A tyrosine on one of the target's helices is the landmark of this site, lying against both the first and third helices of the starting binder. The target is a pyridoxamine 5'-phosphate oxidase family protein from an Acidimicrobiia bacterium, and the binder is a 64-residue minibinder. All structures and binding outcomes here are computational predictions, and none comes from an assay.

Target sequence: MEDLTKPRANALLENEPVGRLGVVSDGDPYVTGCSFVHHEGTVYLRTAPGKRLSAIEAHPRVCLEVSTWESSTGEWRSIVAMGTAHLVDDPDVEALAIRLLREKYRRITRSRLEMAPDEPGADGVVVAIDLDETSARTSGTGLDDGMNPGRL

Starting binder: SIEEKEEELLELAIKVMLTGKEKDAKKFEELYKELKKSPDADFNSPDVIVAVKIFNAYLQDRNQ

Computed backbone of the complex, before any changes:
């Protein structure tokens, strides 16, 4: 096991469709899946009214976990990032977050989605998380040269 | 074709993620149920796997 380089940690955030968001809800840990986008040290996600949003409003310190396992190579990669969350109420920042989400998911999927994602009245709010502490780990490649047979 | 429906499922998951609207979530659930009844559907396809991940994240957020 080894640390991910900063470029590889950023690649994990840019390419994974879903992570896990940890919040504090009435003094307890509470973890839910989230679709998200990372942009210049900030993570944006949409969240509905409910326990997660109430927890963020009461205690803005959160944790994002993102990980992937590639079965064909046996490689795993993981990031655990601490951050401070706030609700986005500036309509220009909200529009940016939605555009970034749309761009990420169009890029990382084979979807040819041409739907009008501009529908007004989307439920929920946008949350911005300013990341500040990151731990990023990997299994490594396993072999220095991949399929190098070496000397028998 | 079944592959087109699997692609549509992913498109619905992304739309649900972007809009948060129950009408879109209901369309996802209807198509998912249809695919589950089909012997030809491949629930190991990349489109279905990613669609389900995105939709499960939506459900975990919404059902609080």

Each round tests one substitution in the parent sequence, meaning the best design so far. A variant becomes the new parent only if it is predicted to bind better.

## Round 1: position 18

The p.Leu18Phe mutant is classified as affinity-neutral by prediction. Binder Leu18, in helix 1, rests against target Leu101 and Arg102, and its backbone hydrogen-bonds to target Arg46. Phenylalanine keeps these contacts and also reaches target Met115. The pocket appears to accept a larger hydrophobic group without rewarding it, and leucine stays.

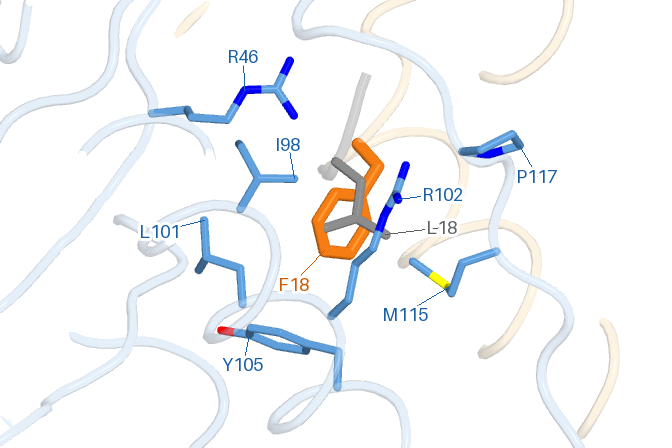
Binder p.Leu18Phe near target Leu101, Arg102 and Met115, with the old side chain gray, the new one orange and target residues blue. Throughout, dashed lines are the polar contacts of just the one model drawn; the text counts only contacts that most of the models share.

## Round 2: position 11

Predicted binding after p.Glu11Leu is on par with that of the parent sequence. Binder Glu11, in helix 1, touches target Leu113, whereas leucine also covers Thr109, Ser111 and Met115. Binder Ile14 meanwhile loses contact with target Leu113, so the added packing may be partly a trade between neighbours.

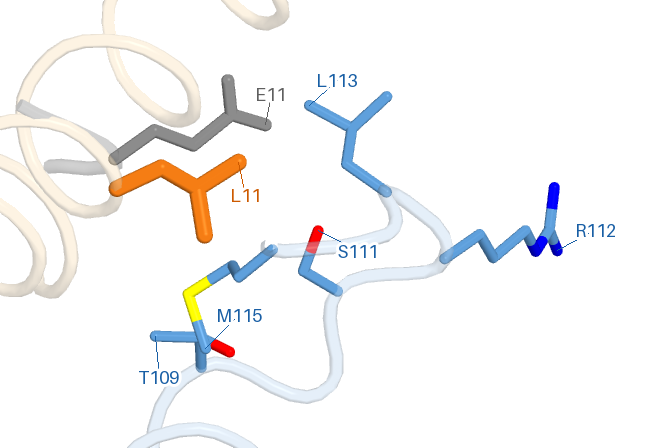
Binder p.Glu11Leu beside target Thr109, Ser111, Leu113 and Met115.

## Round 3: position 17

In the model, p.Met17Trp seems to hurt binding greatly. Binder Met17, in helix 1, lies among target Ser35, Leu101 and Tyr105. Tryptophan keeps Leu101 but leaves the other two for target Arg46 and Ile98, and binder Leu18 loses its own contact with Leu101. The rigid indole probably cannot fit the space that a slender, flexible methionine fills.

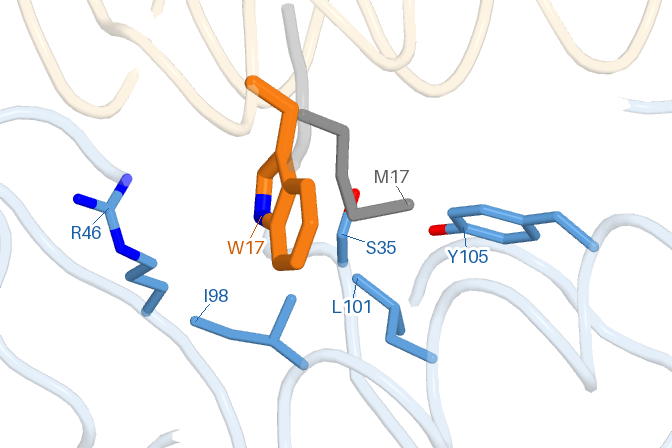
Binder p.Met17Trp among target Ser35, Arg46, Ile98, Leu101 and Tyr105.

## Round 4: position 11

The main point about p.Glu11Arg is that it is expected to leave the strength of the interaction about the same. Arginine touches target Leu113 just as glutamate does, although binder Ile14 and Leu18 shed some packing. With acidic, hydrophobic and basic residues performing alike, this position seems to place little demand on side-chain chemistry.

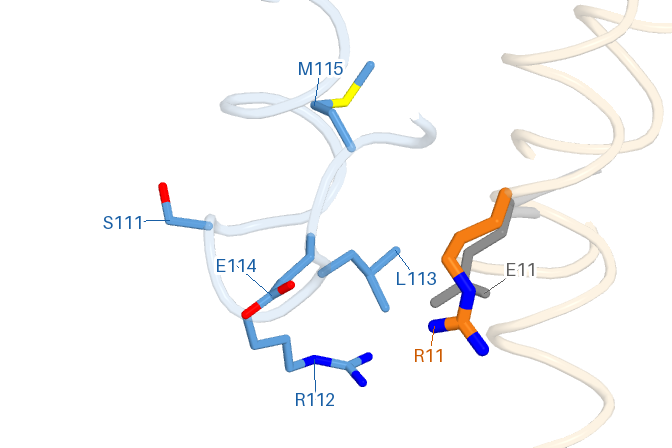
Binder p.Glu11Arg near target Arg112, Leu113 and Met115.

## Round 5: position 18

Predicted affinity for the target after p.Leu18Gln is sharply reduced. The variant cannot be placed reliably on the target, so its contacts are unknown. A likely cause is that a polar amide, replacing leucine against target Leu101 and Arg102, would give up water without finding suitable hydrogen-bond partners.

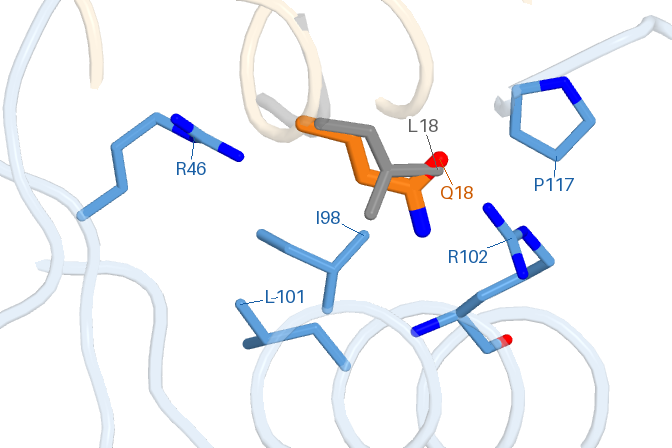
Binder p.Leu18Gln, laid onto the parent's pose, near target Arg46, Leu101 and Arg102.

## Round 6: position 53

The computed classification of p.Lys53Ala is affinity-neutral. Binder Lys53, in helix 3, only grazes target Val18, and alanine does the same. The long, charged side chain apparently contributes little in this parent, which is retained.

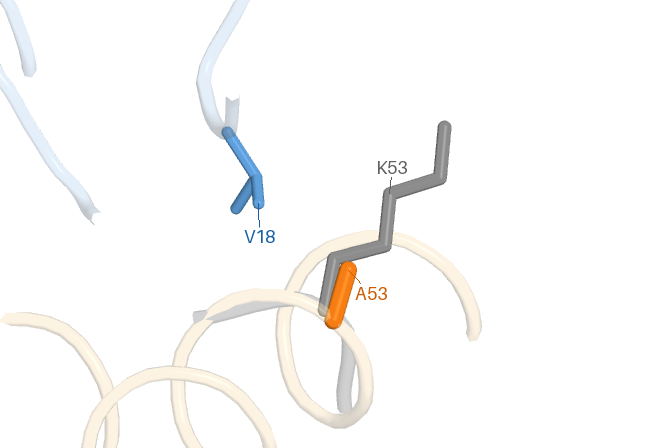
Binder p.Lys53Ala beside target Val18.

## Round 7: position 14

Modelled binding after p.Ile14Trp is worse than that of the parent sequence. Binder Ile14, in helix 1, meets target Tyr105, Thr109 and Leu113. Tryptophan keeps these and adds target Arg102, Arg106 and Ser111, but in helix 3 binder Ala57 loses target Gly33 and binder Gln60 loses target Thr32. The large ring may wedge the binder out of position, so that wider local contact comes at a cost elsewhere.

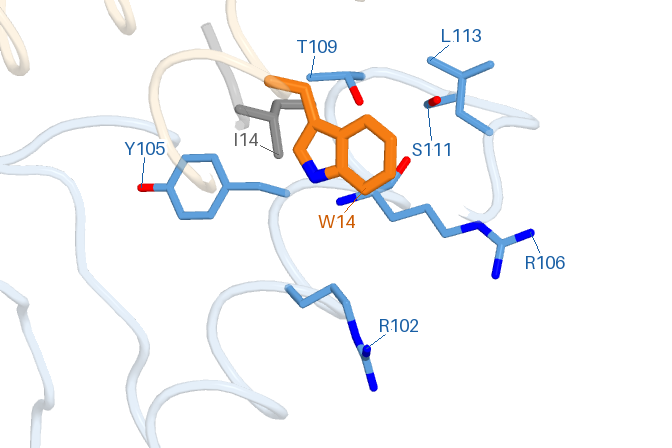
Binder p.Ile14Trp among target Arg102, Tyr105, Arg106, Thr109 and Leu113.

## Round 8: position 57

By prediction, p.Ala57Lys seems to hurt binding severely. Binder Ala57, in helix 3, sits close against target Val18, Gly33 and Cys34. No dependable arrangement of the complex emerges with lysine. A space suited to a methyl group probably has no room for a long chain and no way to accommodate its charge.

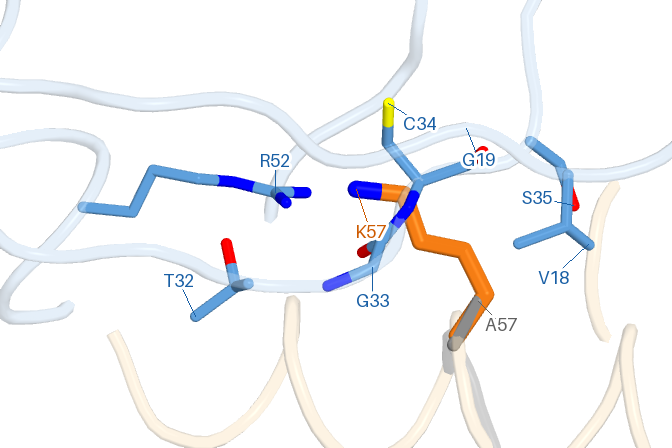
Binder p.Ala57Lys, laid onto the parent's pose, near target Val18, Gly33, Cys34 and Arg52.

## Round 9: position 61

The key effect of p.Asp61Asn is a predicted weakening of the interaction. Binder Asp61, near the end of helix 3, forms a salt bridge with target Arg52 and hydrogen-bonds to target Thr47 and the Ala48 backbone. Asparagine keeps the packing and the bond to Thr47, but loses the bond to Ala48 and offers Arg52 only a neutral hydrogen bond. Since the two side chains are nearly the same shape, the loss is most likely due to the missing carboxylate.

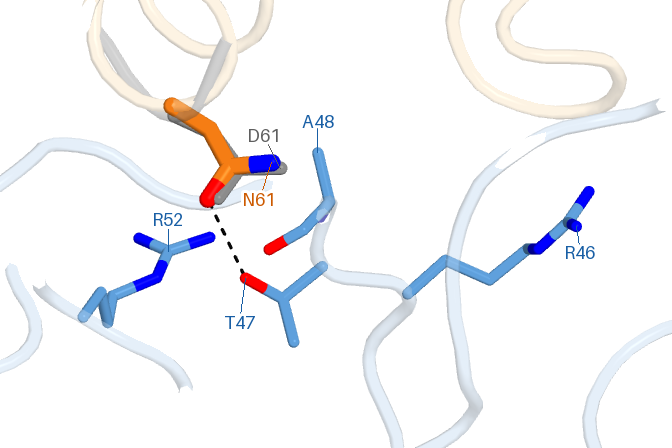
Binder p.Asp61Asn among target Arg46, Thr47, Ala48 and Arg52.

## Round 10: position 14

Computed affinity for the target after p.Ile14Ala is improved. Alanine still touches target Tyr105 and Leu113 while giving up Thr109. Binder Leu18 gains a backbone-to-backbone hydrogen bond with target Ala122, binder Glu11 meets target Arg112, and binder Lys53 pairs with target Glu16, although binder Gln60, Asp61 and Gln64 lose some packing.

Together with the tryptophan result, this suggests that a small residue lets helix 1 settle more comfortably, perhaps aided by alanine's strong helix preference. The variant becomes the parent sequence.

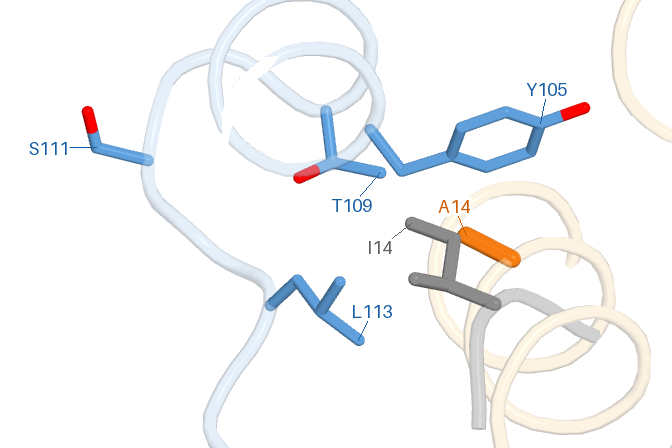
Binder p.Ile14Ala beside target Tyr105, Thr109 and Leu113.

## Round 11: position 60

The p.Gln60Leu mutant is classified by the model as strongly affinity-reducing. Binder Gln60, in helix 3, hydrogen-bonds to the backbone of target Gly33, on a strand. Leucine touches Gly33 but cannot make that bond, and probably covers a polar backbone group without satisfying it. Helix 1 is affected too, as binder Ala14 loses target Tyr105 and binder Leu18 loses its bond to target Ala122.

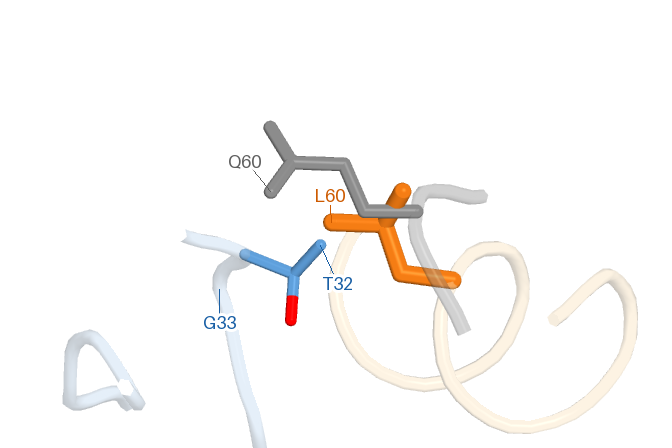
Binder p.Gln60Leu beside target Thr32 and Gly33.

## Round 12: position 21

Expected binding after p.Lys21Tyr is comparable to that of the parent sequence. Binder Lys21, in the loop after helix 1, now only brushes target Glu119 and Pro120. Tyrosine lies against Glu119, while binder Glu11 shifts from target Arg112 to Ser111 and binder Glu7 loses a salt bridge with Arg112. These peripheral changes appear to be minor or to cancel, and lysine stays.

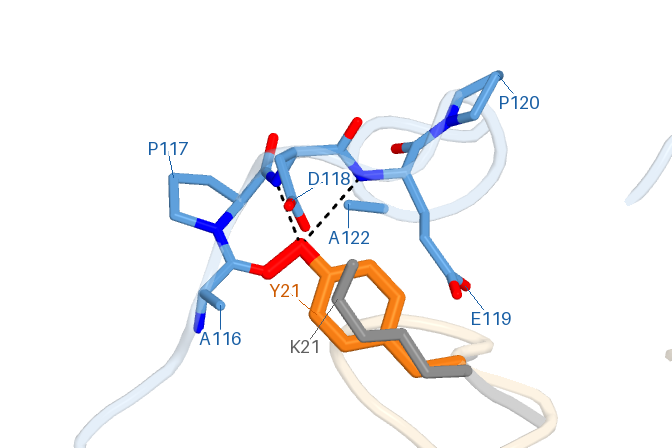
Binder p.Lys21Tyr near target Glu119 and Pro120.

## Round 13: position 18

In the computed complex, p.Leu18Ala seems to hurt binding. In the current parent, binder Leu18 contacts target Leu101, Arg102, Tyr105 and Met115. Alanine loses all of this packing, and its backbone bonds to target Arg46 instead of Ala122. The pocket is presumably left underfilled, which costs less than introducing glutamine's polar group.

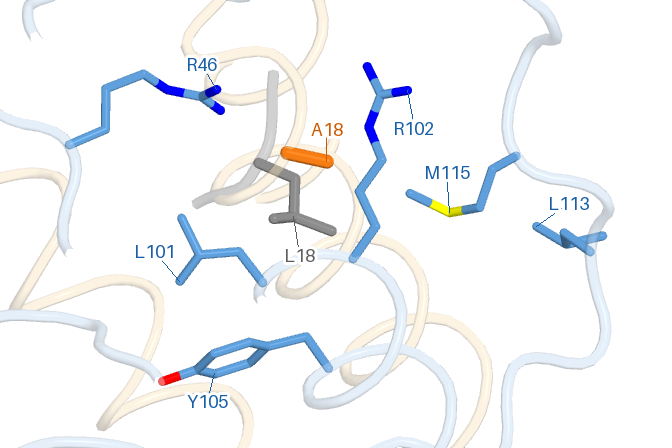
Binder p.Leu18Ala among target Arg46, Leu101, Arg102, Tyr105 and Met115.

## Round 14: position 57

What matters about p.Ala57Pro is that it is predicted to weaken the interaction greatly. Proline touches target Val18, Gly33 and Cys34 just as alanine does, so local contacts do not explain the result. Proline lacks the amide hydrogen needed within a helix and may distort helix 3. Farther away, binder Glu7 and Glu11 lose target Arg112, and binder Leu18 loses its bond to target Ala122.

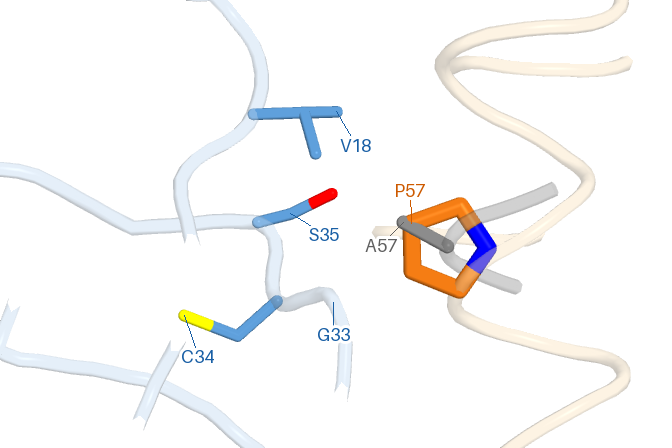
Binder p.Ala57Pro against target Val18, Gly33 and Cys34.

## Round 15: position 19

Modelled affinity for the target after p.Thr19Arg is essentially unchanged. Binder Thr19, at the end of helix 1, skims the target loop around Met115 and Glu119. Arginine contacts both and forms a salt bridge with Glu119. An ion pair at the edge of an interface competes with water, which may be why it brings no benefit, and threonine stays.

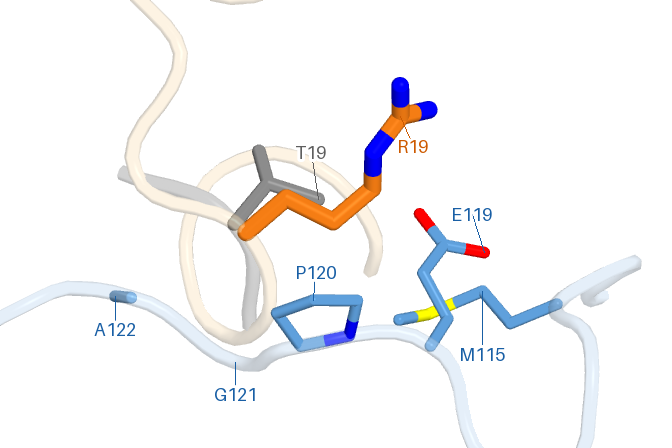
Binder p.Thr19Arg near target Met115, Glu119 and Pro120.

## Round 16: position 18

The predicted classification of p.Leu18Lys is strongly affinity-reducing. As with glutamine, the model finds no trustworthy binding position. Lysine would bring a positive charge into a largely hydrophobic pocket bordered by target Arg102. The series at this position points to a need for both bulk and nonpolar character.

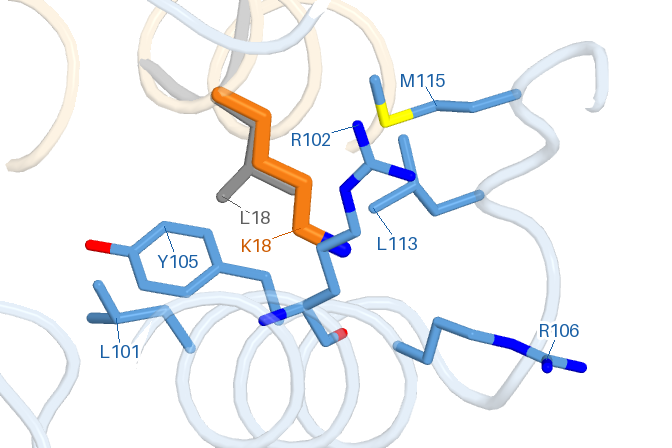
Binder p.Leu18Lys, laid onto the parent's pose, among target Leu101, Arg102, Tyr105 and Met115.

## Round 17: position 50

Predicted binding after p.Val50Phe is better than that of the parent sequence. Binder Val50, in helix 3, touches target Pro17, whereas phenylalanine spans Pro17 and Ile108. Binder Leu10 also gains contact with Ile108, and binder Asp61 exchanges its hydrogen bond to target Thr47 for a salt bridge with target Arg46. The ring plausibly fills a hydrophobic gap that valine is too short to cross. The substitution is carried forward.

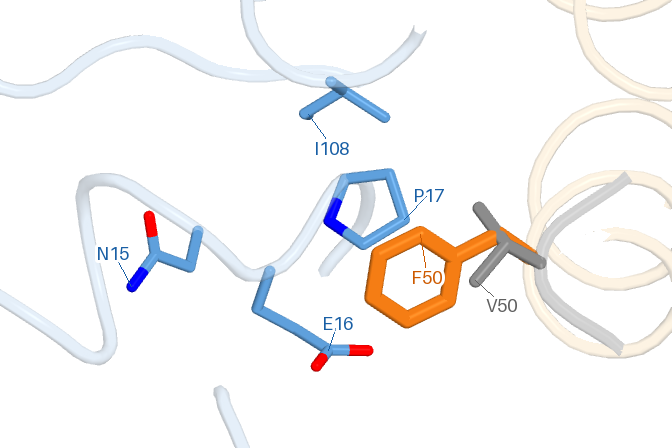
Binder p.Val50Phe near target Pro17 and Ile108.

## What the target wants from a binder

The best design overall carries p.Ile14Ala and p.Val50Phe. It is predicted to bind better than the starting design, and its interface is modelled with confidence.

Final binder: SIEEKEEELLELAAKVMLTGKEKDAKKFEELYKELKKSPDADFNSPDVIFAVKIFNAYLQDRNQ

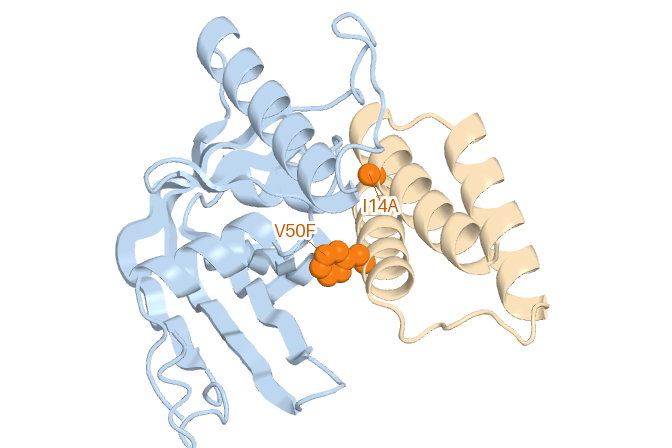
The final complex, with the target pale blue, the binder pale orange and the side chains of p.Ile14Ala and p.Val50Phe as orange spheres.

On binder helix 1, the predictions favor hydrophobic side chains sized to the spaces around target Tyr105. Position 14 does best with alanine, and position 17 prefers flexible methionine to tryptophan. Position 18 needs a substantial nonpolar residue, such as leucine or phenylalanine, against target Leu101, Arg102 and Met115.

On binder helix 3, they favor phenylalanine at position 50 to span target Pro17 and Ile108, and alanine at position 57 against target Val18, Gly33 and Cys34. The end of this helix calls for polar groups: glutamine at position 60 for the target Gly33 backbone, and aspartate at position 61 for target Arg46 and Arg52.

Binder positions 11, 19, 21 and 53 tolerate the substitutions tried, with no predicted gain even where contacts are added. The predictions argue against tryptophan at 14 or 17, a small, polar or charged residue at 18, lysine or proline at 57, and loss of the hydrogen-bonding group at 60 or the negative charge at 61.